# Nanobody variants against a YlxP-like protein

The target is a YlxP-like protein from Bacillota, or possibly one domain of it. Its binding site combines an exposed strand with the acidic face of a neighbouring helix.

Target sequence: MIVLGMKVSFLIYHSYSLKDKRSVIKSIIKKTQNKFNVSISEVEAYDTINQGVLGIAVVSNNRIVCQQTLDQVIQEIEDNGEVEIHSIEREEL

Starting nanobody (VHH) sequence: QLQLVESGGGLVQAGGSMRLSCAASRNLSNFLMGWHRQAPGKQRELVAKIIETLIRYADSVKGRFTISRDNTKNTVYLQMNSLKVEDTAVYYCAATGAAEQKTYWGQGTQVTVSS

Predicted structure:
Amino acid sequence: MIVLGMKVSFLIYHSYSLKDKRSVIKSIIKKTQNKFNVSISEVEAYDTINQGVLGIAVVSNNRIVCQQTLDQVIQEIEDNGEVEIHSIEREEL
Amino acid sequence: QLQLVESGGGLVQAGGSMRLSCAASRNLSNFLMGWHRQAPGKQRELVAKIIETLIRYADSVKGRFTISRDNTKNTVYLQMNSLKVEDTAVYYCAATGAAEQKTYWGQGTQVTVSS
């Protein structure tokens, strides 16, 4: 059993309130859950208006499949166009 | 404490090639790294950025410039081919990490393209 996790931190363009941020975060989470079989949640930076930190986890019997899934999630977040990814931290659980 | 040091700039003729290097004082493999430039009288503009395998280029340099990184040397490169006079600028290395939402800048390196 292989479990890979990552933390993705990003700047949210055009976010002027916590409400604006939460709308962007919800959209990213929903699109990711609809497209990929992963666990995803906001995990840090709750009190900032223009920063998001998402934790993502994936399970498979194949490490390469886990890595590819996480790479595709990162690409989906980047392609969103509302955010700029600033850091990615990966770990095997 | 993070230090970024650019090198590789200088004078080159139009159509020529040049490679810039940015050495970081520590491992930045999980950071957004980028190259920006500022021509005289203009605003600093993004040239290229990289985080892991995700790469973006300014439209004006696509197909001519290549950003890459060597995490074993804590170094980011900008390979510049088919250089044009309008590429003349001071080129800056930048690093952005999530923890502080802070961009660290190098001192800059001058690139001058003569016709």

Numbering is sequential along each chain and follows no antibody scheme. The binder's CDR1 meets the target strand running from Glu84 to Arg90, CDR2 spans that strand and the helix from Asp71 to Asp79, and CDR3 reaches target His86 and Gln51.

All structures and binding outcomes are computed, and none is measured. Each candidate edits the template, meaning the best binder so far, and replaces it only by ranking higher.

## 1. Leucine 54 to serine

Binder Leu54, in CDR2, rests against target Ile74 and Glu78. With serine, predicted binding is weaker than in the template. No reliable pose emerges, but a small polar side chain probably leaves this helical surface uncovered.

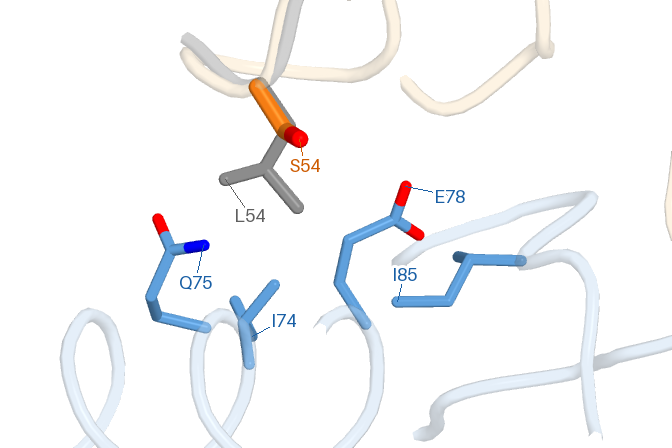
Leucine 54 to serine is overlaid on the template's pose, with the old side chain gray, the new one orange, and target Ile74, Gln75, Glu78 and Ile85 blue. These views use one predicted model apiece and draw its polar contacts as dashes; some don't hold up in repeat predictions, and the text doesn't count them.

## 2. Arginine 56 to tryptophan

In CDR2, Arg56 lies against target Glu78 and forms salt bridges with it and Asp79. In the modelled complex, the tryptophan candidate binds less favorably than the template. Its placement is uncertain, though losing a positive charge beside these acids is a plausible cost.

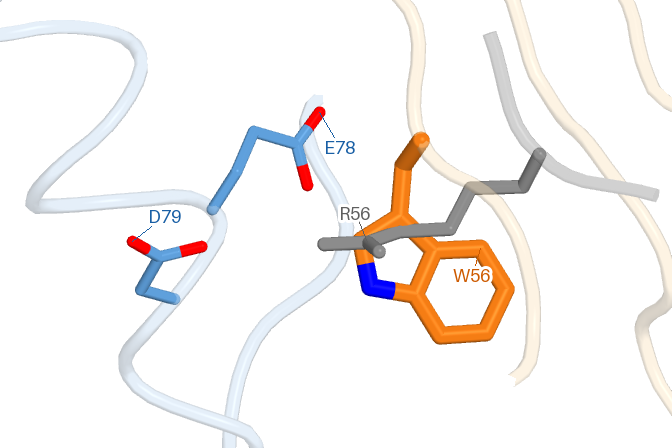
Arginine 56 to tryptophan is shown with target Glu78 and Asp79.

## 3. Leucine 54 to arginine

This edit puts a charge where Leu54 touches target Ile74 and Glu78. The binder is now predicted to engage the target less readily, and has no dependable pose. Together with the serine result, this suggests that position 54 needs nonpolar packing despite its acidic surroundings.

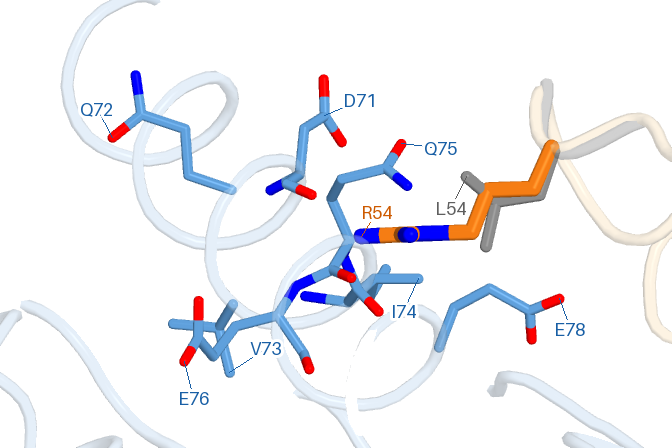
Leucine 54 to arginine is overlaid on the template's pose near target Asp71, Ile74, Gln75 and Glu78.

## 4. Leucine 32 to phenylalanine and arginine 56 to lysine

Leu32, in CDR1, contacts target Glu84 and His86 and shares a backbone hydrogen bond with the latter. Binder Arg56 pairs with target Glu78 and Asp79. With both edits, the computed interaction is weaker than the template's. The pose is unresolved; the ring may crowd the strand, but this candidate cannot separate the edits.

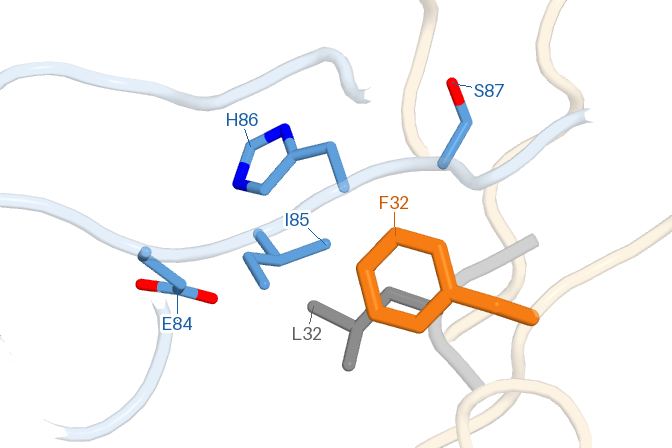
Leucine 32 to phenylalanine appears beside target Glu84 through Ser87.

## 5. Leucine 32 to tryptophan and arginine 56 to valine

The edits again replace Leu32, on target Glu84 and His86, and Arg56, on target Glu78 and Asp79. Modelling gives less favorable binding than for the template, with no trustworthy placement. Added bulk at the strand, lost charge at the helix, or both could be responsible.

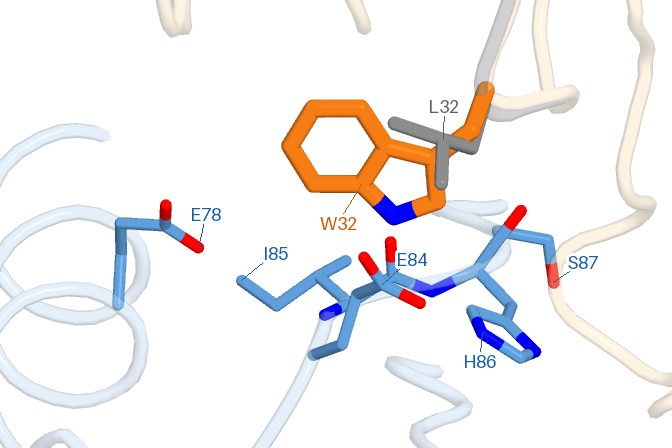
Leucine 32 to tryptophan is overlaid on the template's pose beside target Glu78 and Glu84 through Ser87.

## 6. Glutamate 52 to aspartate

Glu52, in CDR2, touches target Ile88 and forms a salt bridge with target Arg90, while lying near the like charge of target Asp71. With aspartate, the binder is expected to bind more readily, and it becomes the template. Those interactions persist, and binder Lys49 adds a salt bridge to target Glu78. The shorter acid may let the loop settle more closely against the site.

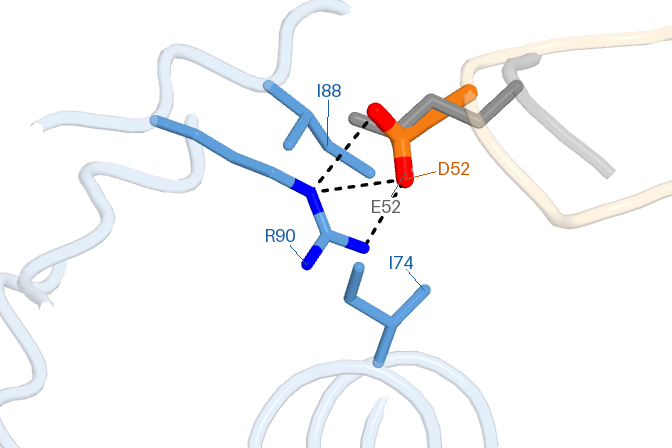
Glutamate 52 to aspartate is shown with target Ile74, Ile88 and Arg90.

## 7. Threonine 53 to proline

Thr53, also in CDR2, leans on target Asp71. In the proline candidate, predicted binding is far weaker than in the template. Its contacts cannot be assigned reliably. Proline removes the backbone amide hydrogen and restricts backbone geometry, which may distort a loop that carries much of the interface.

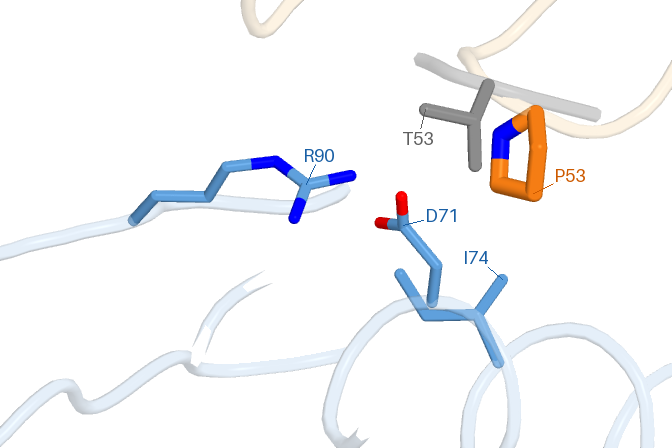
Threonine 53 to proline appears with target Asp71, Ile74 and Arg90.

## 8. Arginine 56 to tyrosine

Tyrosine replaces the arginine that bridges target Glu78 and Asp79. The modelled candidate binds far less favorably than the template and lacks a well-defined pose. As with tryptophan, a neutral ring seems a poor substitute for a flexible cation.

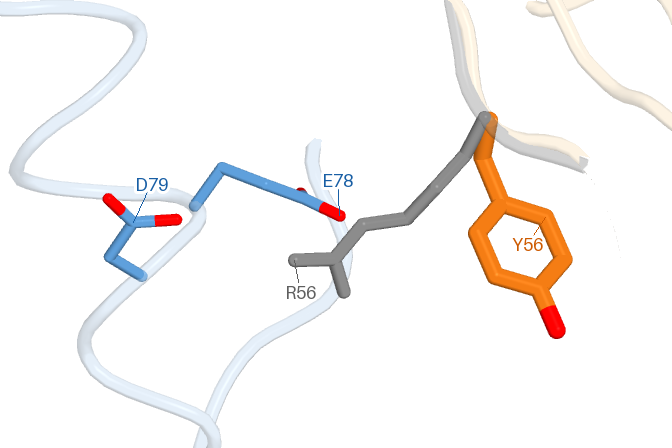
Arginine 56 to tyrosine is overlaid on the template's pose beside target Glu78 and Asp79.

## 9. Leucine 32 to isoleucine

Leu32, lying against target Glu84 and His86, is exchanged for its isomer. The binder is now predicted to bind far less readily, and its position is uncertain. Because size and hydrophobicity hardly change, shape is the likely cause: a branch next to the backbone may hinder close approach to the strand.

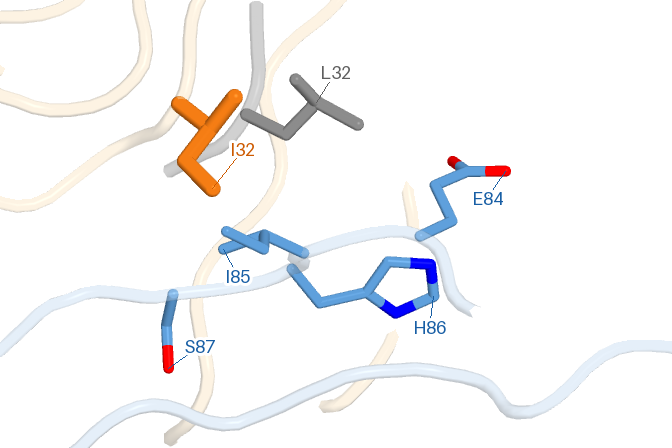
Leucine 32 to isoleucine is shown against target Glu84 through Ser87.

## 10. Leucine 54 to phenylalanine and glutamine 101 to serine

Leu54 covers target Ile74 and Glu78, while Gln101, in CDR3, touches target Gln51. With both replaced, computed binding is far weaker than the template's. No credible pose results. A rigid ring may fit the helix poorly, or serine may be too short to reach the target, and neither effect is isolated.

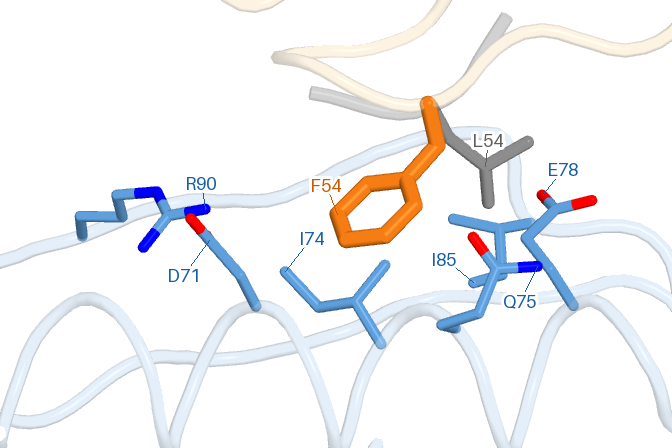
Leucine 54 to phenylalanine appears among target residues including Ile74, Gln75, Glu78 and Ile85.

## 11. Arginine 56 to lysine

Arg56, the partner of target Glu78 and Asp79, now becomes lysine alone. In the model, this candidate binds about as favorably as the template, which is retained. Lysine keeps the packing and salt bridge with target Glu78 but loses the bridge to Asp79. Positive charge thus appears to matter most, which points toward phenylalanine as the liability in candidate 4, although the template differs.

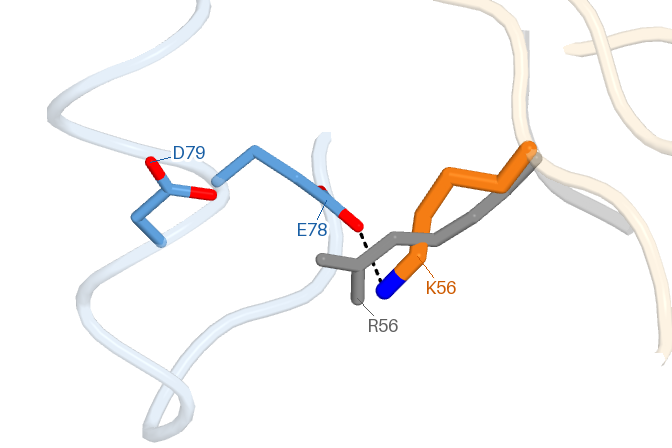
Arginine 56 to lysine is shown with target Glu78 and Asp79.

## 12. Isoleucine 51 to valine

Ile51, in CDR2, lies along target Ile85, His86, Ser87 and Ile88. With valine, the binder is expected to bind more readily, and the edit is carried forward. Val51 keeps these contacts except the one with His86. The contacts do not explain the gain, though a smaller branched side chain may fit with less strain.

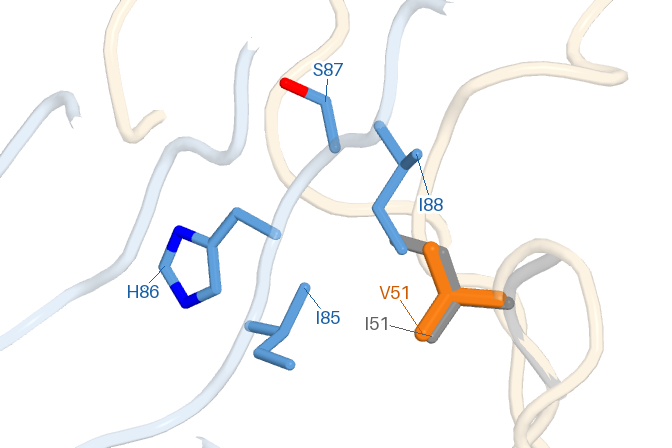
Isoleucine 51 to valine appears beside target Ile85 through Ile88.

## 13. Aspartate 52 to tryptophan

Asp52 sits near target Asp71, touches target Ile88 and pairs with target Arg90. In the tryptophan candidate, predicted binding is far weaker than in the template. The geometry is unresolved, but tryptophan cannot form the salt bridge and is probably too large for the space.

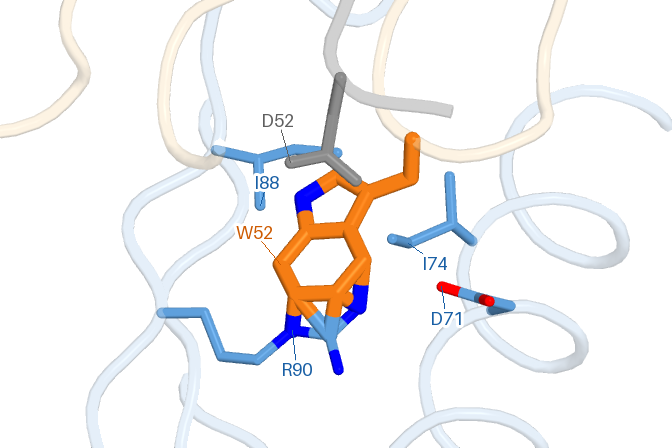
Aspartate 52 to tryptophan is shown with target Asp71, Ile74, Ile88 and Arg90.

## 14. Threonine 53 to alanine

This edit trims the side chain resting on target Asp71. The modelled candidate binds less favorably than the template. Ala53 only grazes that aspartate, suggesting that threonine supplies useful packing.

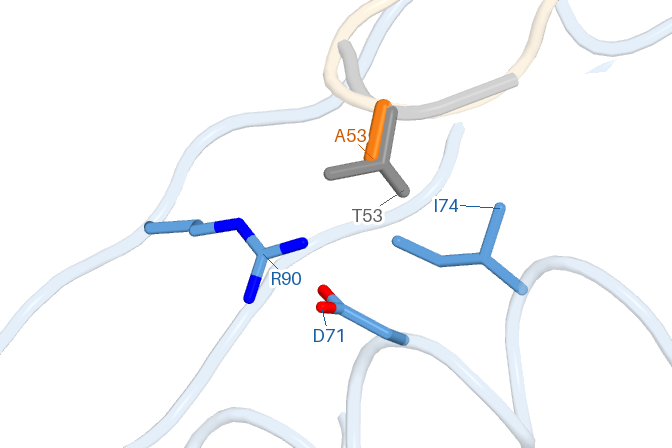
Threonine 53 to alanine appears with target Asp71, Ile74 and Arg90.

## 15. Arginine 56 to glycine

In the current template, Arg56 lies against target Glu78 and forms a salt bridge with it. With glycine, the binder is predicted to bind less readily. Gly56 makes no persistent target contact, consistent with the need for a positive side chain that reaches the helix.

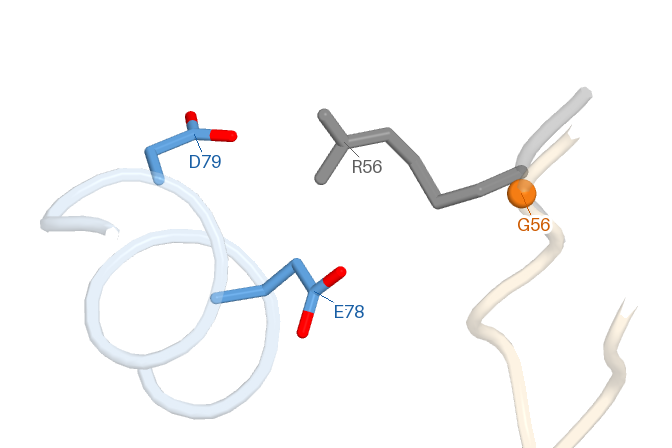
Arginine 56 to glycine is shown with target Glu78 and Asp79.

## 16. Leucine 54 to methionine and glutamine 101 to leucine

Here Leu54 contacts target Glu78, and binder Gln101 contacts target Gln51. With both edits, computed binding is about as strong as in the template, and neither is kept. Each new side chain retains its predecessor's partner. Unless opposing effects cancel, position 54 accepts a flexible nonpolar chain and position 101 does not require an amide.

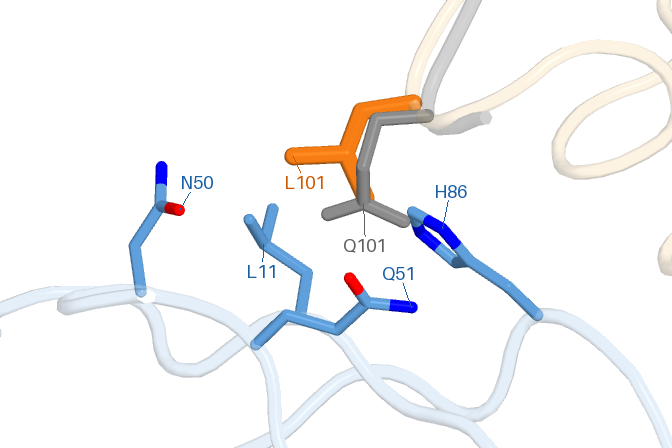
Glutamine 101 to leucine appears with target Leu11, Asn50, Gln51 and His86.

## 17. Phenylalanine 31 to glutamine

Phe31, in CDR1, rests on target Ser87. In the modelled complex, the glutamine candidate binds more favorably than the template and replaces it. Gln31 only brushes target His86 and Ser87, so direct contacts do not account for the improvement. A polar side chain may suit this polar surface better than a bulky ring.

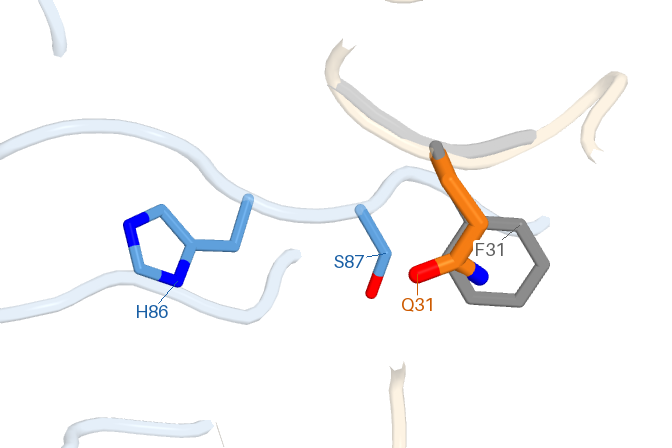
Phenylalanine 31 to glutamine is shown with target His86 and Ser87.

## 18. Asparagine 30 to arginine and glutamine 101 to asparagine

Asn30, in CDR1, shares a backbone hydrogen bond with target Ile88, and binder Gln101 touches target Gln51. The edited binder is expected to bind more readily, and both edits enter the template. Arg30 keeps the backbone bond and adds packing and a salt bridge with target Glu89. Binder Asn101 trades the Gln51 contact for a hydrogen bond to target His86. Either edit, or both, could supply the gain.

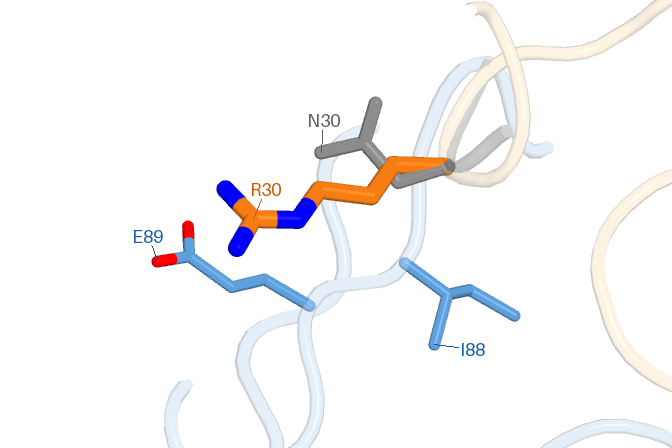
Asparagine 30 to arginine appears with target Ile88 and Glu89.

## 19. Threonine 53 to asparagine

Asparagine replaces the threonine lying against target Asp71. Predicted binding is weaker than in the template. Asn53 forms a hydrogen bond to that aspartate, while binder Arg56 gains a salt bridge with target Glu78 and loses a hydrogen bond to target Gln75. The new polar contacts may not compensate for threonine's packing or its influence on loop shape.

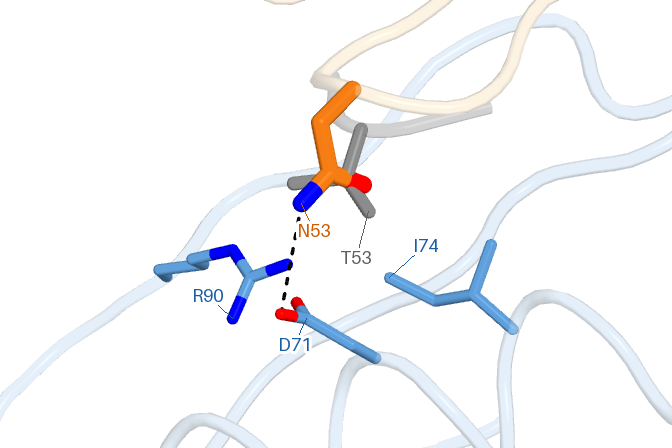
Threonine 53 to asparagine is shown with target Asp71, Ile74 and Arg90.

## The final design and what the target favors

Candidate 18 ranks highest, with predicted binding far better than the starting design's. It carries asparagine 30 to arginine, phenylalanine 31 to glutamine, isoleucine 51 to valine, glutamate 52 to aspartate and glutamine 101 to asparagine.

Final sequence: QLQLVESGGGLVQAGGSMRLSCAASRNLSRQLMGWHRQAPGKQRELVAKIVDTLIRYADSVKGRFTISRDNTKNTVYLQMNSLKVEDTAVYYCAATGAAENKTYWGQGTQVTVSS

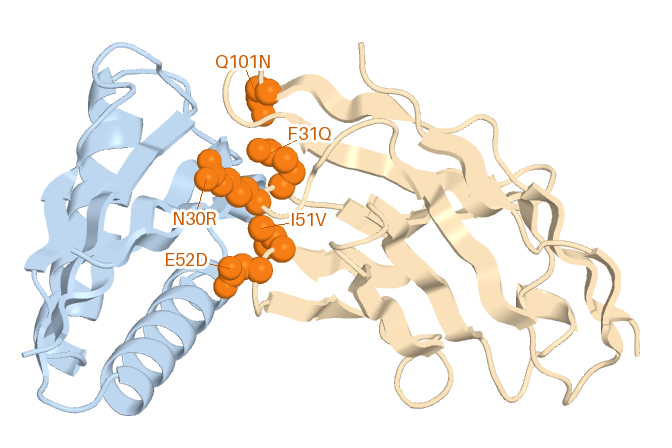
The whole final complex shows the target in pale blue and the binder in pale orange, with side chains that differ from the start as orange spheres.

The final interface is modelled with confidence. Along the target strand, the predictions favor backbone pairing supported by closely fitting side chains. Binder Arg30 and Leu32 make backbone hydrogen bonds with target Ile88 and His86, respectively, while compact Val51 lies against target Ile85, Ser87 and Ile88. Glutamine is preferred to phenylalanine at binder position 31. In CDR3, Thr96 and Asn101 meet target His86, although their individual contributions are untested.

Around this core, the predictions favor complementary charges: a short acid at binder position 52 for target Arg90, and arginine or lysine at 56 for target Glu78 or Asp79. Binder Lys49 also pairs with target Glu78 and Glu84, and binder Arg30 with target Glu89. Against the helix, the preferred binder residues are threonine at 53 and leucine, or possibly methionine, at 54.

The predictions disfavor isoleucine and probably aromatic rings at binder position 32, tryptophan at 52, proline, alanine or asparagine at 53, serine, arginine and perhaps phenylalanine at 54, and loss of the positive charge at 56.